Engineer: The target is a DNA-binding transcriptional regulator of the MerR family, possibly just one domain of it.

Its sequence is: MRSSEPNGTLGIGALAERFGLAPHVLRYWESVGLLSPARDTAGRRVYGAGDVVRVAVVLRGKRAGLSLDAIRALATGGPADRRAVLRREAEELRARVAAARDSLALVECALRCDREDMTGCRHFRAVVGDTTTGSE

The starting design is a 65-residue minibinder: PSPRALARRVETVFLDQLTEILQARAAAAGGADDDDGPDEEDERLIRFMMREMERMKRAILAQEQ

Backbone model:
């Protein structure tokens, strides 16, 4: 187990400041299920060491472009359901990679053509022809 | 991608957008924001964005045949 930076609890302002976030961001993330802080006897939100890790996970997941379901699974997920969600996420990411490869191939093809009108380039039209008939 | 996959992408986009908007609003206020200060405008924005997100998800899922 990695050592934990904070041993005590934090209020919303202290947690937000630690990560350079506005407190309303933490409230918003709670409303969409990314955080679930405890409450003290006065009803104020209380964040523990696990919540600090959850904020870091949310920030990393957002930066990586992961789905909300995947971020939630990483930050708060139960052990059984996390695997299924992450398998679906990986499948969706692989599809995005494949689509990006197709886009790159199109752009690279266009870069080889120096005609004023790309529609007149046989090379370009062949590449487009492979993809223009999604109905075939 | 499937309508369900697109709906999940909508949620991710809204998470990013609203997070960035709330951050920008706090920065524009000069960083003197009160933890318990007036957030009526932010609460209205959150409710509006959540409603718009749900409308988009419904429209996407209605395309499911």
């Amino acid at each position: 187990m990695r050592s934990s930076e904070p041993n005590g609890t934090l209020g919303i302002g202290a947690l937000a400041e630690r990560f350079g976030l506005a407190p309303h961001v933490l409230r918003y993330w709670e409303s969409v299920g990314l955080l679930s802080p405890a409450r003290d006897t006065a009803g104020r939100r209380v964040y523990g060491a696990g919540d600090v890790v959850r904020v870091a996970v949310v920030l990393r997941g957002k930066r990586a472009g992961l789905s909300l379901d995947a971020i939630r699974a990483l930050a708060t997920g139960g052990p059984a359901d996390r695997r299924a969600v992450l398998r679906r996420e990986a499948e969706e990411l692989r599809a995005r990679v494949a689509a990006a490869r197709d886009s790159l191939a199109l752009v690279e093809c266009a870069l080889r053509c120096d005609r004023e009108d790309m529609t007149g380039c046989r090379h370009f039209r062949a590449v487009v022809g492979d993809t223009t008939t999604g109905s075939e | 991608p499937s309508p369900r996959a697109l709906a999940r992408r909508v949620e991710t986009v809204f998470l990013d957008q609203l997070t960035e908007i709330l951050q920008a609003r706090a920065a524009a206020a000069g960083g003197a924001d009160d933890d318990d200060g007036p957030d009526e405008e932010d609460e209205r924005l959150i409710r509006f964005m959540m409603r718009e997100m749900e409308r988009m998800k419904r429209a996407i899922l209605a395309q499911e045949q």

What is the site like?

Analyst: Mostly helical. The target offers aromatic and aliphatic side chains, including Val25, Tyr28, Trp29 and Leu68, alongside charged ones such as Arg27, Lys62 and Asp69. The binder meets them with two helices and a loop. Every structure and outcome here is computed rather than measured.

Engineer: Each trial is compared with the best design so far, the baseline. How does p.Leu15Phe fare? This leucine, on the binder's first helix, rests against the target's Tyr28 and Lys62.

Analyst: It ranks far higher and becomes the baseline. Phe15 keeps those partners and reaches the target's Trp29, Leu34 and Leu68, so the larger ring probably fills a hydrophobic pocket more completely. Binder Glu20 also gains a salt bridge to Lys62, while binder Thr19 and Gln23 lose contact with target Val25.

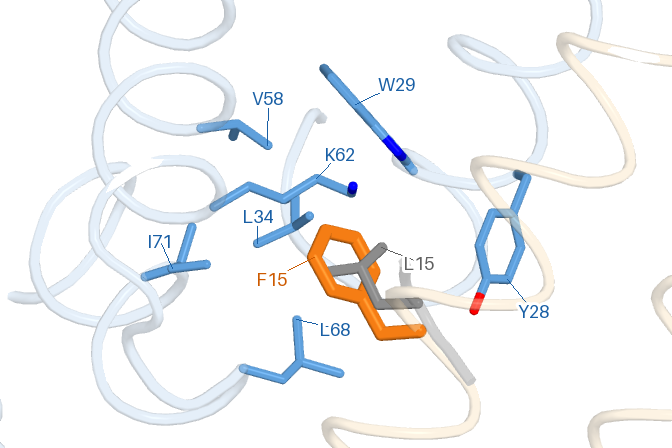
The p.Leu15Phe swap among target Tyr28, Trp29, Leu34, Lys62 and Leu68, with the old side chain gray, the new one orange and target residues blue. The close-ups each come from a single predicted structure, whose polar contacts are dashed; some don't hold up in repeat predictions, and the text doesn't count them.

Engineer: What about p.Thr12Asn? The threonine touches target Ser67 and hydrogen-bonds to the backbone of Leu68.

Analyst: The modelled interaction gets much weaker. Asn12 makes the same contacts, so they don't explain the drop. Threonine's branched shape may fit better, but that is conjecture.

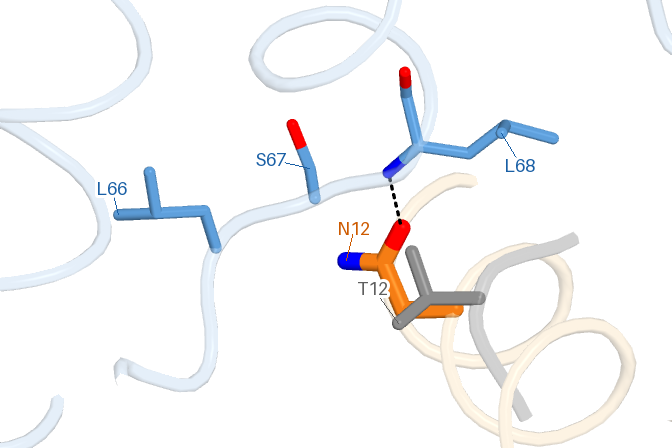
The p.Thr12Asn swap beside target Leu66, Ser67 and Leu68.

Engineer: And p.Ala5Arg, where the alanine only grazes target Glu92?

Analyst: The ranking is essentially unchanged, and the baseline keeps alanine. Arginine could pair with glutamate in principle, but it too only brushes Glu92.

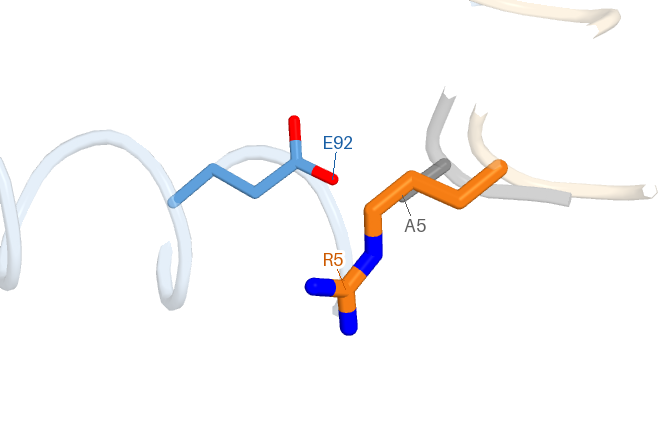
The p.Ala5Arg swap near target Glu92.

Engineer: Further along the first helix, Leu22 lies against target Val25 and Tyr28. What does p.Leu22Tyr do?

Analyst: It underperforms in silico. Tyr22 holds Tyr28 and picks up target His24 but gives up Val25. The flat ring may fit against that valine less well than leucine does.

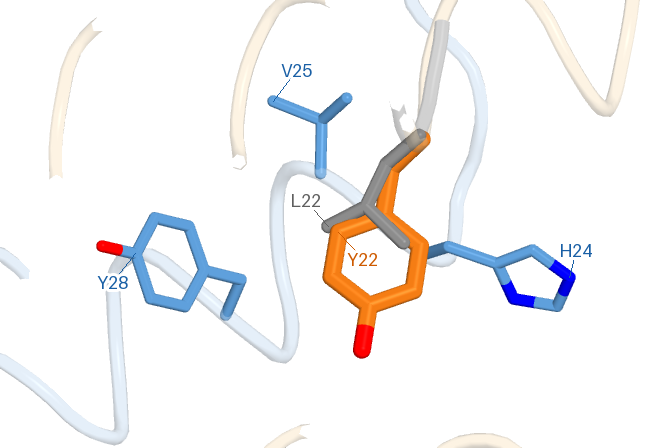
The p.Leu22Tyr swap with target His24, Val25 and Tyr28.

Engineer: The swap p.Phe15Tyr adds a hydroxyl to the ring sitting among target Tyr28, Trp29, Leu34, Lys62 and Leu68. How does it compare?

Analyst: It ranks lower, so phenylalanine stays. Tyr15 reaches target Ile71 but loses Tyr28 and Trp29. A hydroxyl is costly to bury without a partner, and it may shift the ring.

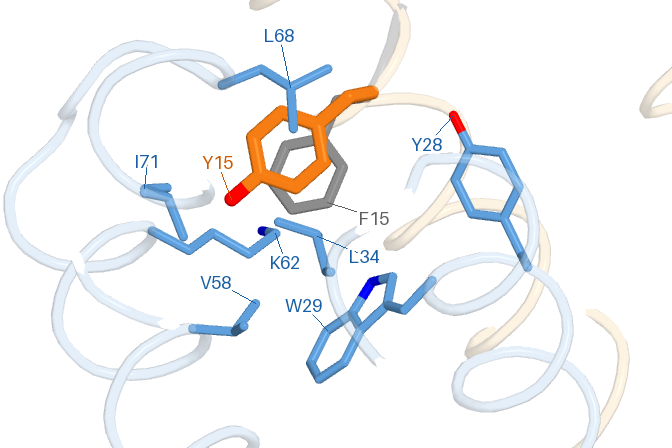
The p.Phe15Tyr swap among target Tyr28, Trp29, Leu34, Lys62, Leu68 and Ile71.

Engineer: Suppose p.Phe15Glu replaces that same ring, together with p.Asp16Tyr, whose aspartate touches target Lys62.

Analyst: That pair ranks far lower. No reliable bound arrangement is predicted, so there are no new contacts to describe. A charge in the hydrophobic pocket is a plausible cause, as is losing an acid beside Lys62, but this trial can't separate them.

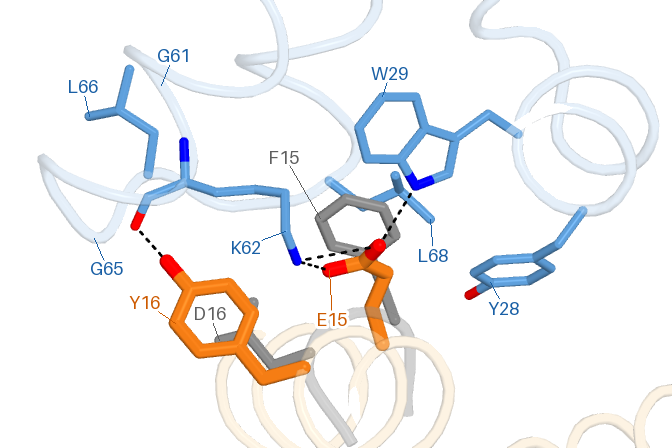
The p.Phe15Glu and p.Asp16Tyr swaps with target Tyr28, Trp29, Lys62 and Leu68.

Engineer: How about p.Glu11Tyr with p.Phe15Trp? Binder Glu11 touches target Leu68 and sits near the like-charged Asp69, while Phe15 occupies its pocket.

Analyst: Together they underperform by a wide margin in silico, and the binder's placement becomes uncertain. Tryptophan may be too bulky for the pocket, though it can't be blamed when another swap comes with it.

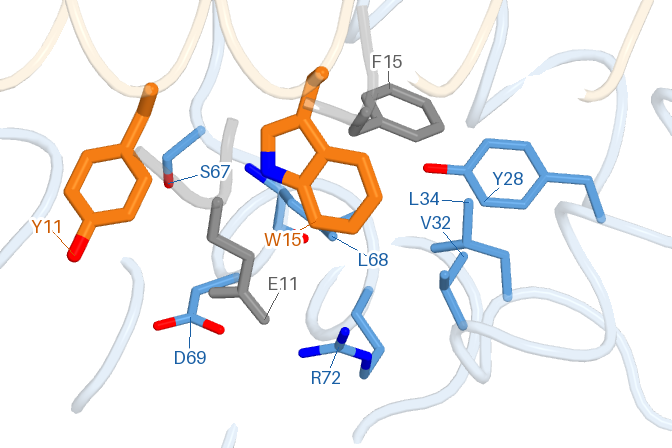
The p.Glu11Tyr and p.Phe15Trp variant laid onto the earlier design's pose, with target Tyr28, Leu34, Leu68 and Asp69.

Engineer: Then what does p.Glu11Tyr do alone, replacing the glutamate by target Leu68 and Asp69?

Analyst: It also ranks far lower, again with no dependable placement. This swap is enough for a large drop, so tryptophan's own effect remains unknown. Removing an apparent charge repulsion doesn't guarantee a gain, perhaps because the ring fits poorly here.

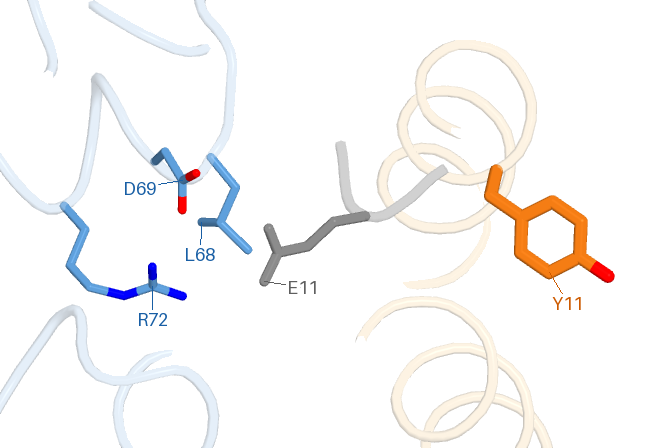
The p.Glu11Tyr variant laid onto the earlier design's pose, with target Leu68, Asp69 and Arg72.

Engineer: On the binder's second helix, Asp42 touches and hydrogen-bonds to target His24, and Glu43 has no consistent partner. What comes of p.Asp42Asn with p.Glu43Asp?

Analyst: The modelled interaction gets stronger, and both swaps join Phe15 in the baseline. Asn42 still touches His24 without the hydrogen bond, and Asp43 forms a salt bridge with target Arg27. The shorter acid may position its charge better, but neither swap can take the credit alone.

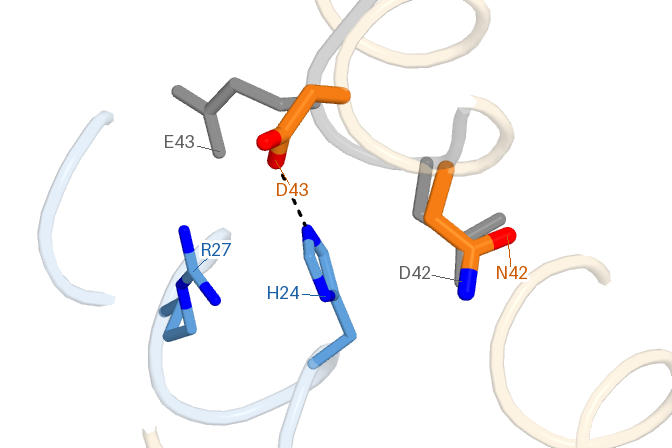
The p.Asp42Asn and p.Glu43Asp swaps beside target His24 and Arg27.

Engineer: Take p.Leu22Ala with p.Ile46Tyr. The leucine contacts target Val25 and Tyr28, and the isoleucine meets Tyr28 from the second helix.

Analyst: This variant ranks far below the new baseline and has no trustworthy docked arrangement. Alanine could leave a gap and tyrosine could crowd Tyr28, and either or both might be responsible.

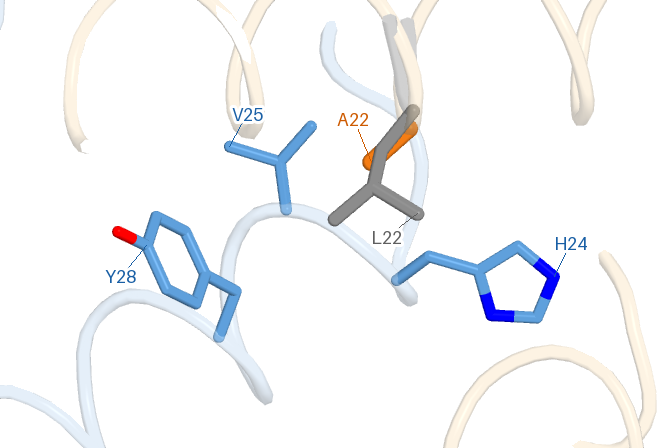
The p.Leu22Ala swap with target His24, Val25 and Tyr28.

Engineer: Also on the second helix, Met50 leans on target Val32. What happens with p.Met50Asn?

Analyst: It ranks about level and isn't carried forward. Asn50 loses Val32 and only skims target Tyr28 and Ser31, while binder Asp36 gains contact with target Arg45. Either methionine contributes little or the loop contact compensates, it seems.

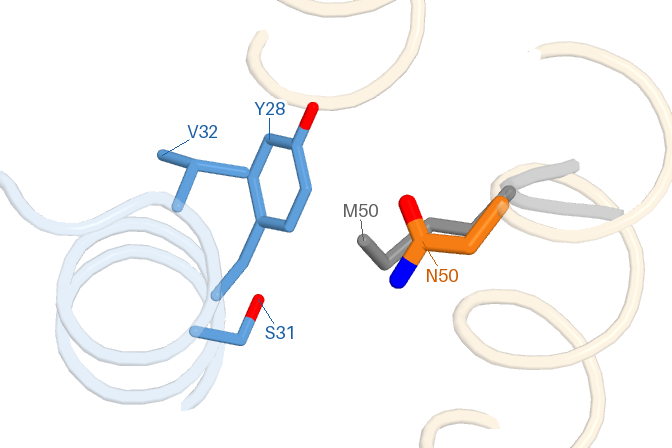
The p.Met50Asn swap near target Tyr28, Ser31 and Val32.

Engineer: And p.Gln23Leu? That first-helix glutamine hydrogen-bonds to the target backbone at Gly20 and Ala22 and touches Leu21.

Analyst: There is no appreciable change, so glutamine stays. Leu23 gives up those hydrogen bonds, keeps Leu21 and adds target Val25. Binder Leu22 also gains packing and a backbone hydrogen bond with target His24. The gains and losses plausibly cancel.

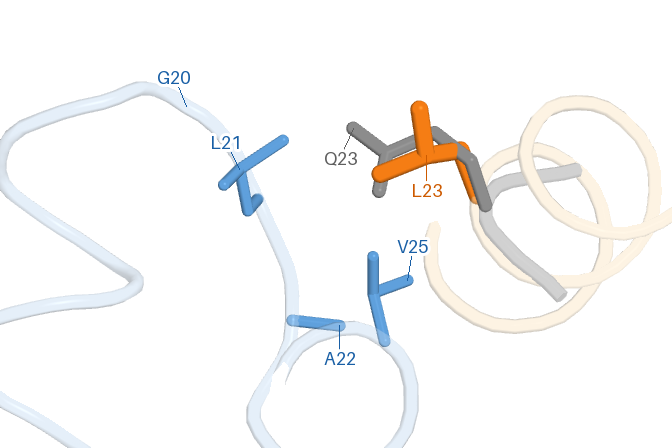
The p.Gln23Leu swap with target Gly20, Leu21, Ala22 and Val25.

Engineer: Back at the leucine against target Val25 and Tyr28, how does p.Leu22Phe do?

Analyst: It underperforms heavily in silico. Like tyrosine, Phe22 touches target His24 and Tyr28 but loses Val25, which suggests that ring shape is the trouble in both. Binder Phe15, Asp36 and Asp39 gain contacts with target Ile71, Arg45 and His24 respectively, but these don't make up for it.

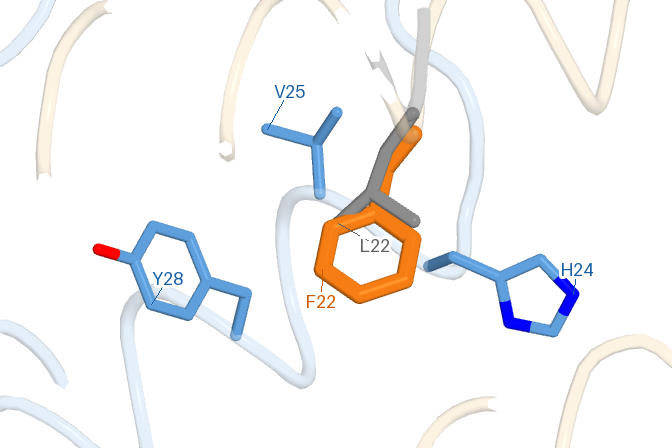
The p.Leu22Phe swap with target His24, Val25 and Tyr28.

Engineer: Thr19, on the binder's first helix, hydrogen-bonds to target Trp29 and nestles against it and Lys62. What about p.Thr19Asp?

Analyst: The modelled interaction becomes far weaker. Asp19 keeps the hydrogen bond and forms a salt bridge with Lys62, but the packing is gone. Stripping water from a carboxylate may cost more than that bridge returns. Contacts shift further away too: binder Arg8 leaves target Arg88 and Glu92 for Ser67 and Glu89, and binder Glu11 hydrogen-bonds to the target backbone at Leu68.

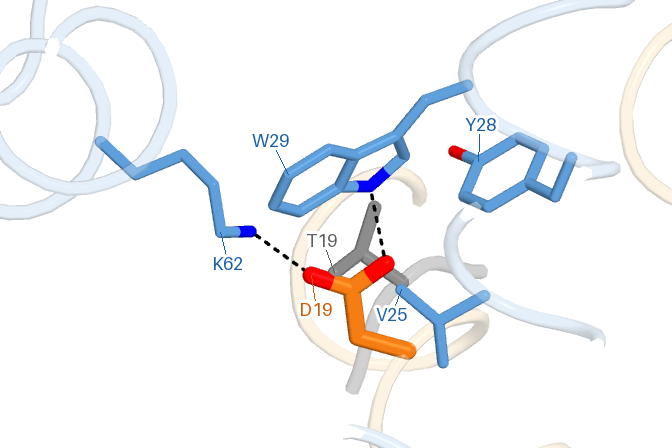
The p.Thr19Asp swap among target Val25, Tyr28, Trp29 and Lys62.

Engineer: In the binder's loop, Asp35 touches target Gly13 and Pro23. Where does p.Asp35Ser land?

Analyst: Roughly even with the baseline, which keeps aspartate. Ser35 retains only Pro23, so neither the charge nor the Gly13 contact appears essential.

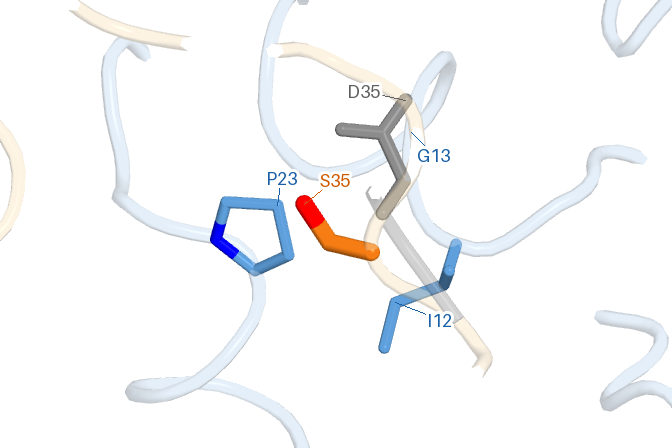
The p.Asp35Ser swap near target Ile12, Gly13 and Pro23.

Engineer: What about p.Leu18Gly, which removes a first-helix side chain resting on target Tyr28?

Analyst: It outperforms the baseline in silico and is carried forward. Gly18 hardly reaches Tyr28, but binder Phe14 gains a backbone hydrogen bond to that tyrosine. Binder Phe15 trades Tyr28 for target Val58 and Ile71. Glycine usually destabilizes a helix, but here the freed space may let Phe15 settle deeper.

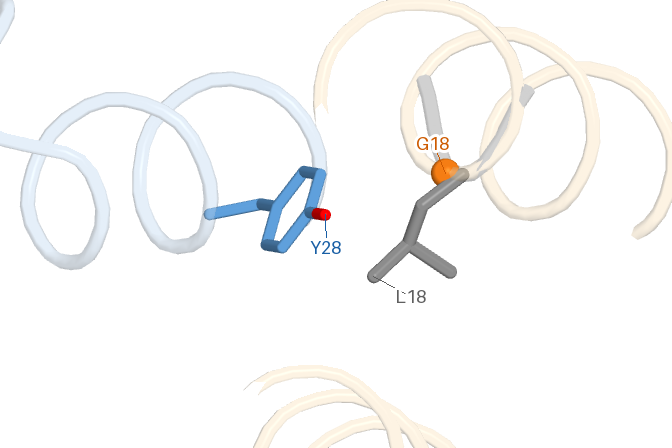
The p.Leu18Gly swap beside target Tyr28.

Engineer: Which design ranks highest overall?

Analyst: The one carrying p.Leu15Phe, p.Leu18Gly, p.Asp42Asn and p.Glu43Asp. It ranks far above the start, and its interface is predicted with confidence.

Its sequence is: PSPRALARRVETVFFDQGTEILQARAAAAGGADDDDGPDEENDRLIRFMMREMERMKRAILAQEQ

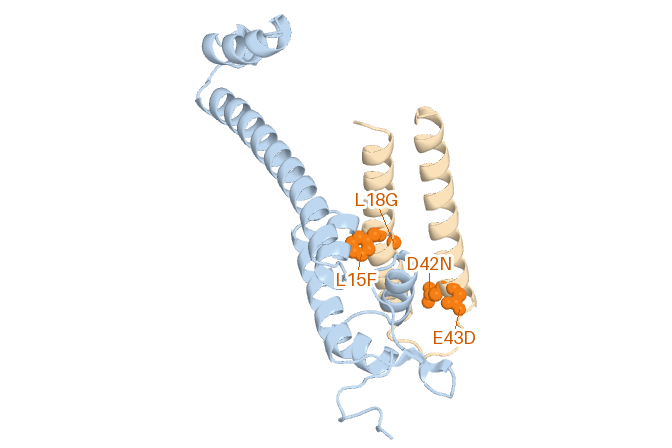
The whole final complex, with the target pale blue, the binder pale orange and the side chains that differ from the start as orange spheres.

Engineer: So what does this target want from a binder?

Analyst: On the first helix, the predictions favor phenylalanine at 15, in the pocket formed by target Trp29, Leu34, Val58, Lys62, Leu68 and Ile71, with glycine preferred to leucine at 18. They favor threonine at 12 against the target's Ser67 and Leu68, threonine at 19 against its Trp29, and leucine at 22 against its Val25 and Tyr28. Binder Asp16 and Glu20 supply salt bridges to target Lys62.

On the second helix they favor Asn42 and Asp43 as a pair, facing target His24 and Arg27. Binder Ile46 lies against target Tyr28, and the loop's Asp36 pairs with target Arg27 and Arg45. Binder positions 5, 23, 35 and 50 tolerate the swaps tried.

The predictions argue against aromatic rings at 22, tyrosine at 11 or 15, asparagine at 12 and aspartate at 19. They also disfavor Glu15 with Tyr16, and Ala22 with Tyr46, though those are judged only as pairs. Around the pocket, a close fit appears to matter more than an added polar contact.